# Substitutions in a minibinder against ArsC2

The target is the bacterial arsenate-mycothiol transferase ArsC2.

Target sequence: MLKVLFLCTGNSCRSQMAEGWARHLKSDQIEAYSAGIETHGLNPSAVAVMAEAGVDISGQRSQHVDELKDVGLDVVVTVCDNAAESCPVFPGSARVVHHPFDDPPKLAREAAGEGASEEEQLAPYRRVRDEIRDYVAALPAALSVASEAE

Starting minibinder: DEYEELAEEIMEDIAEIMYEEFGIDMSNYEEAEDPDGDRLMMGYDYEDGRVWFIIWDRNGRVGLKFFDLDDDREEVAERLRRFMRDWRRRR

Computed backbone of the complex, before any changes:
């Protein structure tokens, strides 16, 4: 089982969705974790849109990356929009892969400023949810292929 | 702080309505479940300064509501009641 950490700043939305998808689609190949550096709890819109897709992430917890320092992680996937600027340094020898996704809370706030309804504000969450699904569905093979291609 | 106290008051109002009018014990804001198996959560969004309330069922039907800290408390209650009545009628 490959131990994979999905890491973003807040561990409230993108990394939680990625953990949820990995547990749903790849539980036979991946032991999935998620964490952040400025944790504020699970994003309710992320819970909502994952539930729409049949994945219950409500039992997942927002946690600081230091809580995983003793886990023998194989790969860390940074999913932050600005991960290169703010990515925490993960202690240990895990391979780090960067695969950024758009920030759904930010996009939702921008949509709200343009008059989007609360329902319409879920659209960026749904789009990024599905992009994360597609990325996770290609794991772990995508990680091995990307490494060899370089 | 004062914003966290306001959020708590709103969540307490929500919990009281849910218990008294809908029979759902939300004293644990993060793990509530109704007798029909619907899952419920509520909490405070520190970044946007809002109380959130979510309910979903195992078929993927989801309801999500936000309440601003300065919303009128009677309007919060009426919005919640209307939402829950509609939710229950739609199965």
């Amino acid at each position: 089982m490959l131990k994979v950490l999905f890491l973003c700043t807040g561990n409230s939305c993108r990394s939680q969705m990625a953990e949820g998808w990995a547990r749903h689609l790849k539980s036979d190949q991946i032991e999935a974790y998620s964490a952040g550096i400025e944790t504020h709890g699970l994003n309710p819109s992320a819970v909502a849109v994952m539930a729409e897709a049949g994945v219950d992430i409500s039992g997942q917890r927002s946690q600081h990356v230091d809580e995983l320092k003793d886990v023998g992680l194989d790969v860390v996937v940074t999913v932050c929009d600005n991960a290169a600027e703010s990515c925490p340094v993960f202690p240990g020898s895990a391979r780090v892969v960067h695969h950024p996704f758009d920030d759904p809370p930010k996009l939702a706030r921008e949509a709200a400023g343009e008059g989007a309804s609360e329902e319409e504000q879920l659209a960026p969450y749904r789009r990024v949810r599905d992009e994360i699904r597609d990325y996770v569905a290609a794991l772990p093979a995508a990680l091995s292929v990307a490494s060899e291609a370089e | 702080d004062e914003y966290e106290e306001l959020a708590e008051e709103i969540m307490e109002d929500i919990a009281e309505i849910m218990y008294e009018e809908f029979g759902i014990d939300m004293s644990n804001y993060e793990e509530a479940e109704d007798p029909d198996g619907d899952r419920l959560m509520m909490g405070y969004d520190y970044e946007d300064g809002r109380v959130w309330f979510i309910i979903w069922d195992r078929n993927g039907r989801v309801g999500l509501k936000f309440f601003d800290l300065d919303d009128d408390r009677e309007e919060v209650a009426e919005r919640l009641r209307r939402f829950m009545r509609d939710w229950r009628r739609r199965r």

Every structure and binding outcome here is a prediction, with no experimental measurement behind it.

## Trial 1: M41R

Q: Is M41R something I'd regret ordering, binding-wise?

A: Not really; predicted binding is about the same. On binder strand 2, Met41 rests against target Ser58. Arginine keeps that contact, hydrogen-bonds to Ser58 and forms a salt bridge with target Asp56. Lost contacts at binder Arg39 and Trp56 may cancel the gain. The starting design stays.

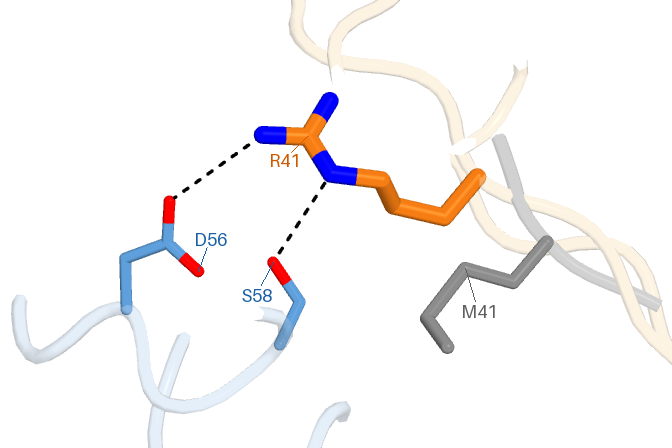
M41R near target Asp56 and Ser58, with the old side chain gray, the new one orange and target residues blue. The close-ups each come from a single predicted structure, whose polar contacts are dashed; the text counts only contacts that most of the models share.

## Trial 2: M41I/W52Y/W56R

Q: What happens to binding if we go with M41I/W52Y/W56R?

A: Predicted binding gets much weaker, and the binder cannot be placed reliably. On its strand 3, Trp52 originally covers target Pro44, while Trp56 covers target Val47, Ala51 and Ser58. Putting a charge on that largely nonpolar patch may hurt, but the three effects cannot be separated.

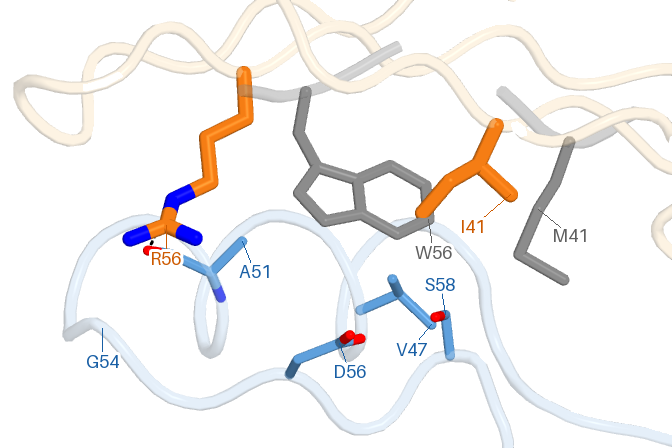
W56R and M41I near target Val47, Ala51 and Ser58.

## Trial 3: M41A/E47Q/G60A

Q: Does M41A/E47Q/G60A make the binder less effective?

A: Yes, it is predicted to be far less effective, with no dependable bound structure. Alanine shortens binder Met41, which meets target Ser58, and adds a methyl at binder Gly60, close to target Ala51 and Glu52. Binder Glu47, near target Arg109, loses its charge. The cause is unresolved.

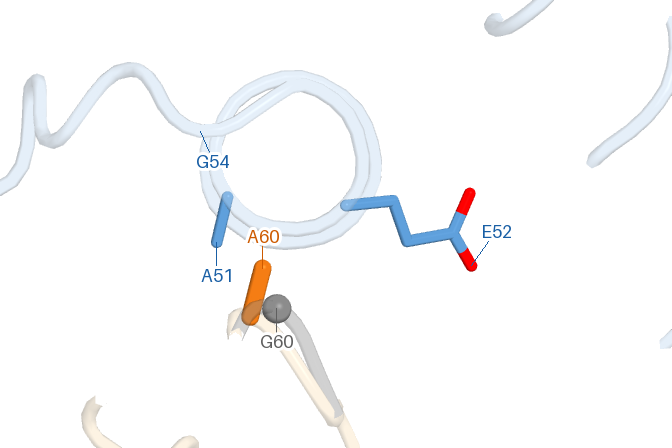
G60A laid onto the earlier design's pose, near target Ala51, Glu52 and Gly54.

## Trial 4: F66L

Q: Is F66L deleterious to binding?

A: Yes, severely in the prediction, which leaves the binder's placement uncertain. Phe66, on binder strand 4, only grazes target Pro44, Ser45 and Glu118. Such light contacts don't explain the loss, though the ring may help shape the binding face.

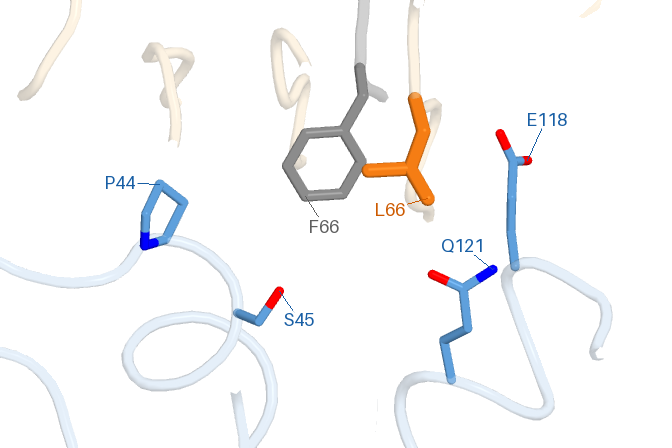
F66L near target Pro44, Ser45 and Glu118.

## Trial 5: E31P

Q: Would I regret ordering E31P?

A: No, it improves predicted binding. Glu31, in a binder loop, has no lasting target contact, whereas proline settles against target Ser58. Its ring restricts the backbone and may hold the loop in a useful shape. E31P is carried forward.

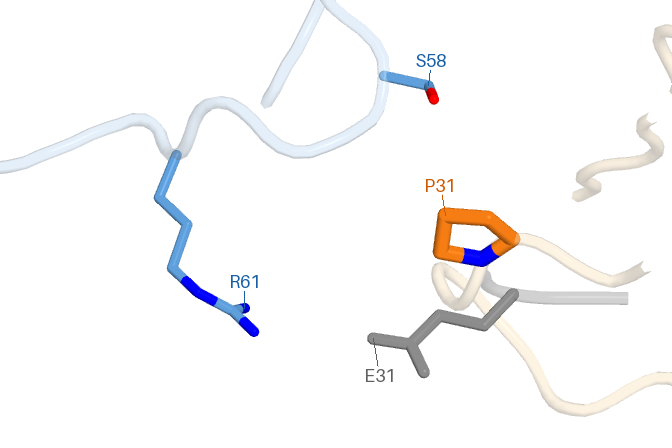
E31P near target Ser58 and Arg61.

## Trial 6: G60N

Q: What happens to binding with G60N?

A: It is predicted to improve. Gly60, on binder strand 4, just brushes target Ala51 and Glu52. Asparagine supplies a side chain that lies against Glu52, and its small polar amide plausibly suits that charged neighbor. G60N joins E31P in the best design so far.

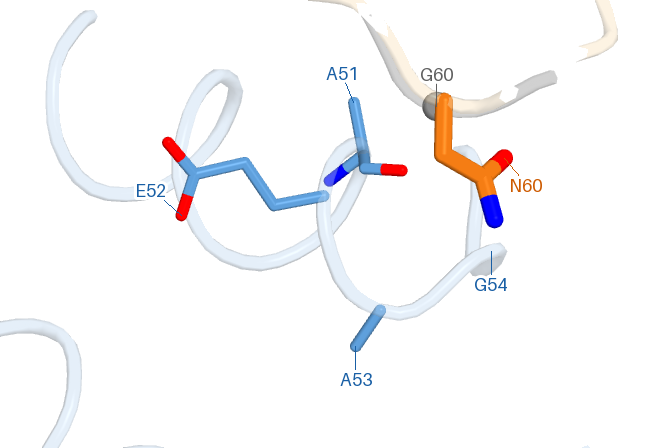
G60N near target Ala51, Glu52, Ala53 and Gly54.

## Trial 7: A7V/M41W/I54F

Q: Does A7V/M41W/I54F render the binder less effective?

A: Yes, computed binding is far weaker. Binder Trp41 adds contact with target Val47, Phe54 keeps isoleucine's contacts with target Val47 and Ala48, and helix position 7 stays off the interface. However, binder Trp56 loses Val47, Pro31 loses target Ser58, and Glu47 loses its salt bridge to target Arg109. The larger rings may crowd their neighbors.

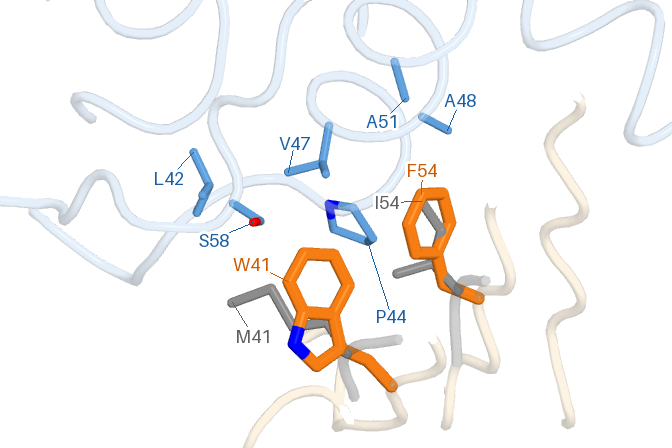
I54F and M41W near target Val47, Ala48 and Ser58.

## Trial 8: Y46A/W56R/D86E

Q: Is Y46A/W56R/D86E harmful to binding?

A: Yes, the predicted loss is large, and no trustworthy complex emerges. Binder Tyr46 and Asp86 have no regular target partners, while Trp56 spans target Val47, Ala51, Asp56 and Ser58. That makes W56R the likeliest cause, although it is not tested alone.

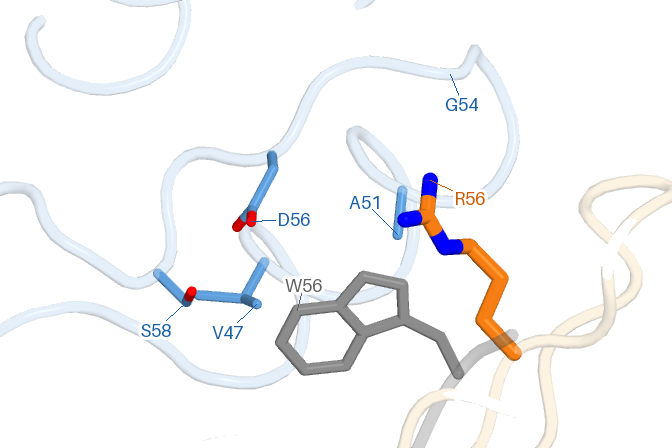
W56R near target Val47, Ala51, Asp56 and Ser58.

## Trial 9: W52M

Q: Binding-wise, is W52M an order I'd regret?

A: Probably; predicted binding gets much worse. Binder Met52 keeps tryptophan's contact with target Pro44 and adds Ser45, and more contacts appear elsewhere, so contacts alone don't explain it. A flat aromatic face may suit the proline ring better than a flexible chain does.

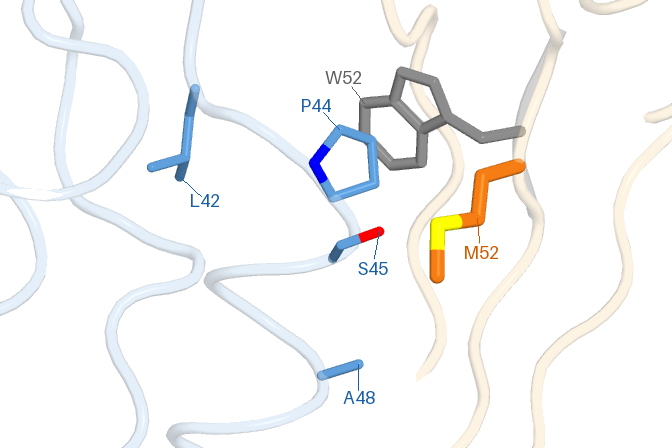
W52M near target Pro44 and Ser45.

## Trial 10: P31T

Q: What happens to binding if we choose P31T?

A: It gets weaker in the prediction. Binder Pro31 sits against target Ser58, which threonine hardly reaches, and the salt bridge from binder Glu47 to target Arg109 disappears. This fits the idea that proline steadies the loop, and Pro31 stays.

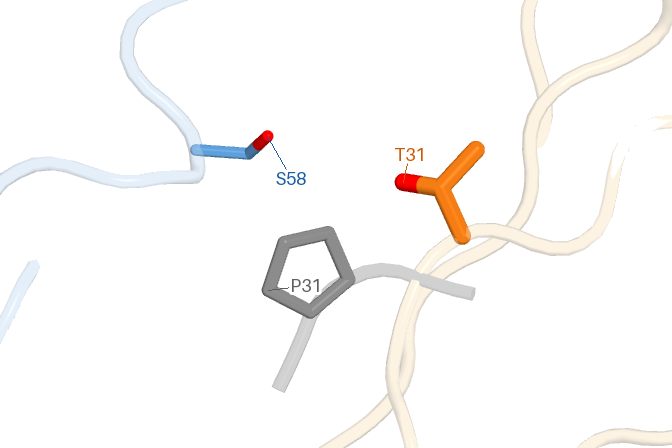
P31T near target Ser58.

## Trial 11: E30W

Q: Does E30W leave the binder less effective?

A: Yes, modelled binding falls below that of the best design so far. Neither glutamate nor tryptophan at this binder loop position engages the target consistently, so the contacts offer no explanation.

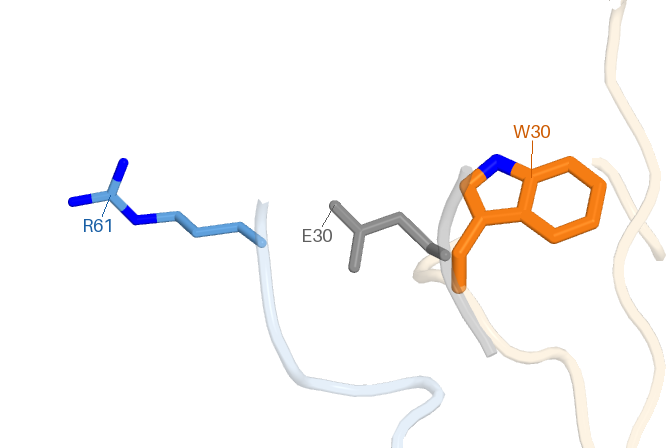
E30W near target Arg61.

## Trial 12: E47Q

Q: Is E47Q deleterious to binding?

A: No, it is predicted to be roughly neutral. Glu47, in a binder loop, forms a salt bridge with target Arg109; uncharged glutamine gives that up and skims target His40. The bridge seems to contribute little, as is common for exposed charge pairs. Glu47 is retained.

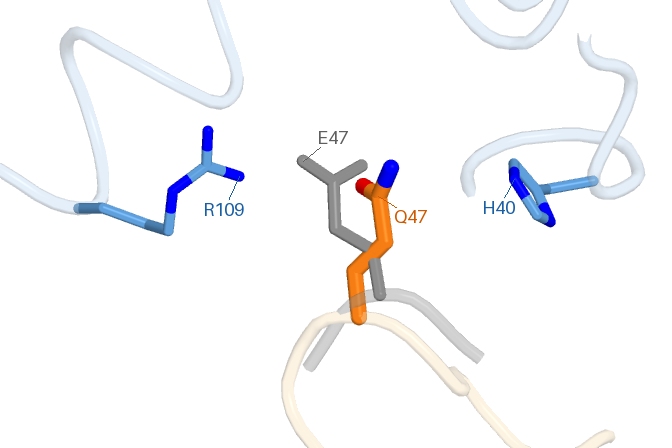
E47Q near target His40 and Arg109.

## Trial 13: E30D/V62F/L64D

Q: Would I regret ordering E30D/V62F/L64D?

A: Probably; predicted binding is far worse, with no reliable docking arrangement. On binder strand 4, Val62 nestles against target Ala48, Ala51 and Glu52, and Leu64 lightly meets target Pro44, Ser45 and Ala48. Phenylalanine may be too bulky here, or aspartate costly to bury. Binder Glu30 has no steady target contact to lose.

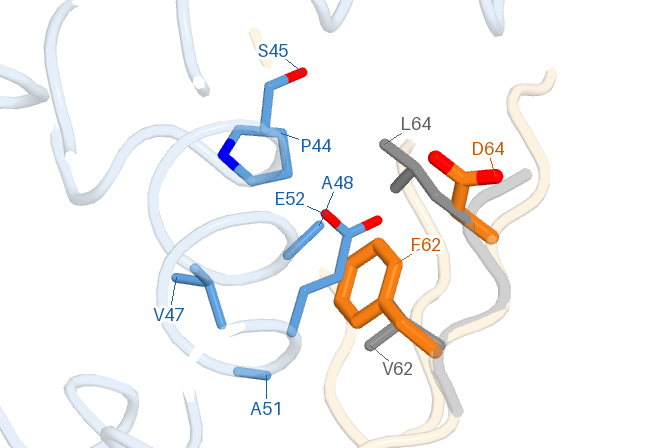
V62F and L64D laid onto the earlier design's pose, near target Pro44, Ala48, Ala51 and Glu52.

## Trial 14: F53L

Q: What does F53L do to binding?

A: It weakens predicted binding. Neither side chain at this spot on binder strand 3 holds a target contact, yet binder Trp56 loses its packing with target Val47. Since strand residues alternate sides, Phe53 may support the sheet from behind.

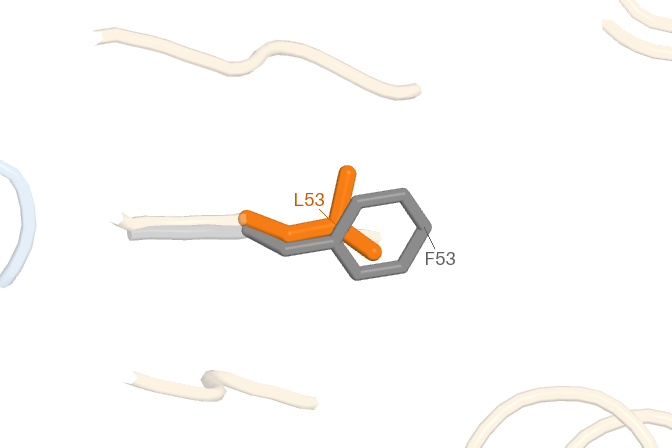
F53L, with no target residue close enough to be drawn.

## Trial 15: D48F/L64I/F66M

Q: Does D48F/L64I/F66M make the binder less effective?

A: Yes, by a wide predicted margin. In a binder loop, Phe48 meets target Pro105 and Arg109. Binder positions 64 and 66 trade the target's Pro44 region for Leu122 and Glu118, respectively, and new polar contacts form. The binder may be shifting to a poorer fit, though no single substitution can be blamed.

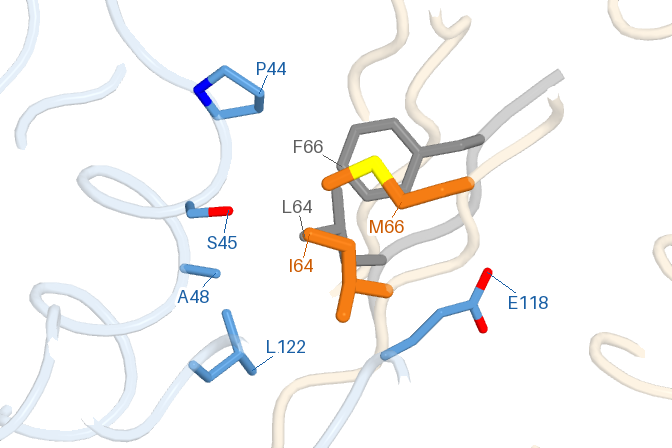
L64I and F66M near target Pro44, Glu118 and Leu122.

## Trial 16: N60L

Q: Is N60L detrimental to binding?

A: Yes, computed binding drops sharply. Binder Leu60 keeps asparagine's contact with target Glu52 and also reaches Gly54. The two side chains are similar in size, which suggests that polarity matters beside this glutamate. Asn60 stays.

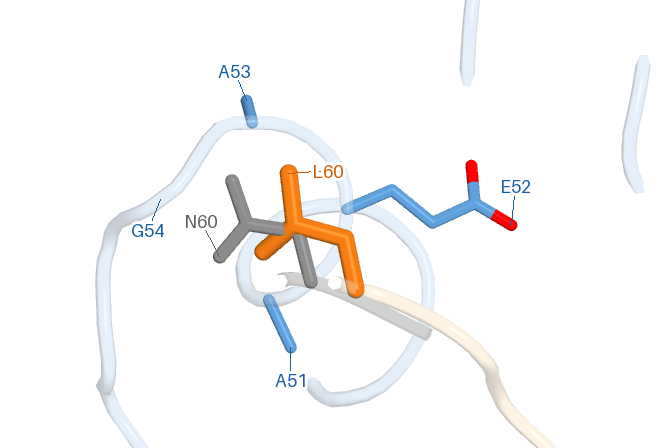
N60L near target Glu52 and Gly54.

## Trial 17: L64Y

Q: Is L64Y something I'd regret ordering?

A: Probably; binding is expected to be much worse. Binder Leu64 brushes target Pro44, Ser45 and Ala48, while tyrosine hydrogen-bonds to target Glu119 and leans on Leu122. Binder Asn60 also loses target Glu52. As in trial 15, reaching toward the Leu122 helix may compromise the fit elsewhere.

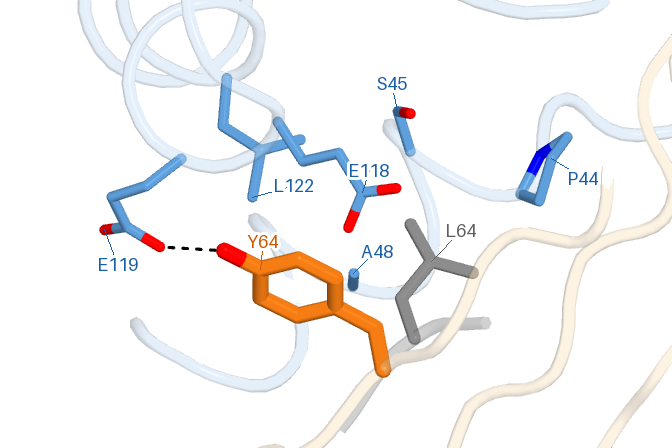
L64Y near target Pro44, Ala48, Glu119 and Leu122.

## Trial 18: D45W/Y46E/W52F

Q: What happens to binding if we go with D45W/Y46E/W52F?

A: Predicted binding improves, and all three substitutions are kept. Asp45, on binder strand 2, has no steady target partner, but tryptophan lies along the target from His40 to Pro44. Binder Phe52 keeps an aromatic ring on Pro44, and position 46 remains off the interface.

Binder Glu47 swaps its bridge to target Arg109 for a hydrogen bond to His40. Binder Ile54 trades target Ala48 for Pro44, and binder Trp56 loses target Val47. The broad new tryptophan contact is a plausible source of the gain, but no variant isolates it.

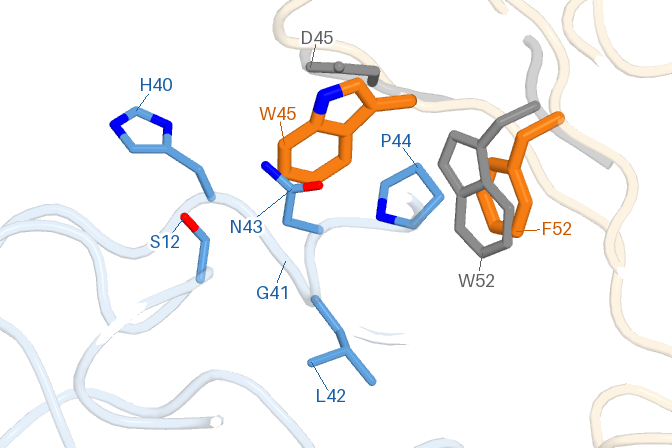
D45W and W52F near target His40, Gly41, Leu42, Asn43 and Pro44.

## What ArsC2 wants from a binder

The best design overall carries E31P/D45W/Y46E/W52F/G60N. It is predicted to bind far better than the start, with a confidently modelled interface.

Final sequence: DEYEELAEEIMEDIAEIMYEEFGIDMSNYEPAEDPDGDRLMMGYWEEDGRVFFIIWDRNNRVGLKFFDLDDDREEVAERLRRFMRDWRRRR

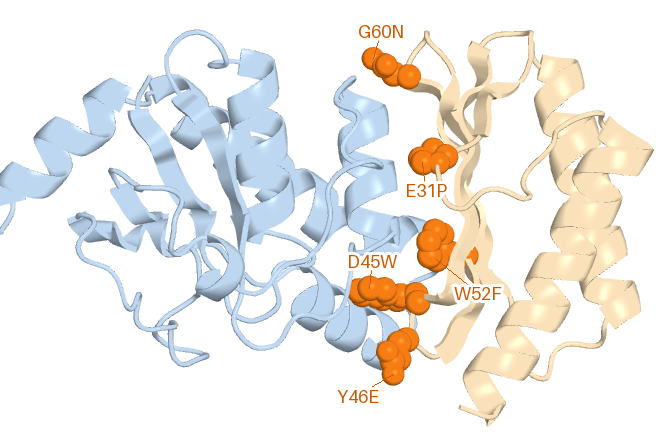
The final complex, with the target pale blue, the binder pale orange and side chains that differ from the start as orange spheres.

The predictions favor a largely hydrophobic sheet laid over the target's helix around Pro44 to Glu52 and its flanking loops. Aromatic binder residues Trp45, Phe52 and Phe66 gather around target Pro44, while binder Trp56 covers target Ala51, Asp56 and Ser58. The binder's aliphatic Ile54, Val62 and Leu64 meet the small side chains of that helix.

At the edges, the predictions favor proline at binder position 31 against target Ser58, and a small polar side chain at 60 beside target Glu52. Binder Met41 also meets Ser58, and Arg39 and Arg50 pair with target Asp56 and Glu118, though adding a salt bridge at binder position 41 or removing one at 47 changes little.

They disfavor losing the aromatic ring at binder position 52, 53 or 66, leucine at 60 and tyrosine at 64. Charge at 56 or 64 and extra bulk at 54 or 62 also look risky, on the weaker evidence of combined substitutions. Added contacts alone are a poor guide, since several variants gain them while losing predicted binding.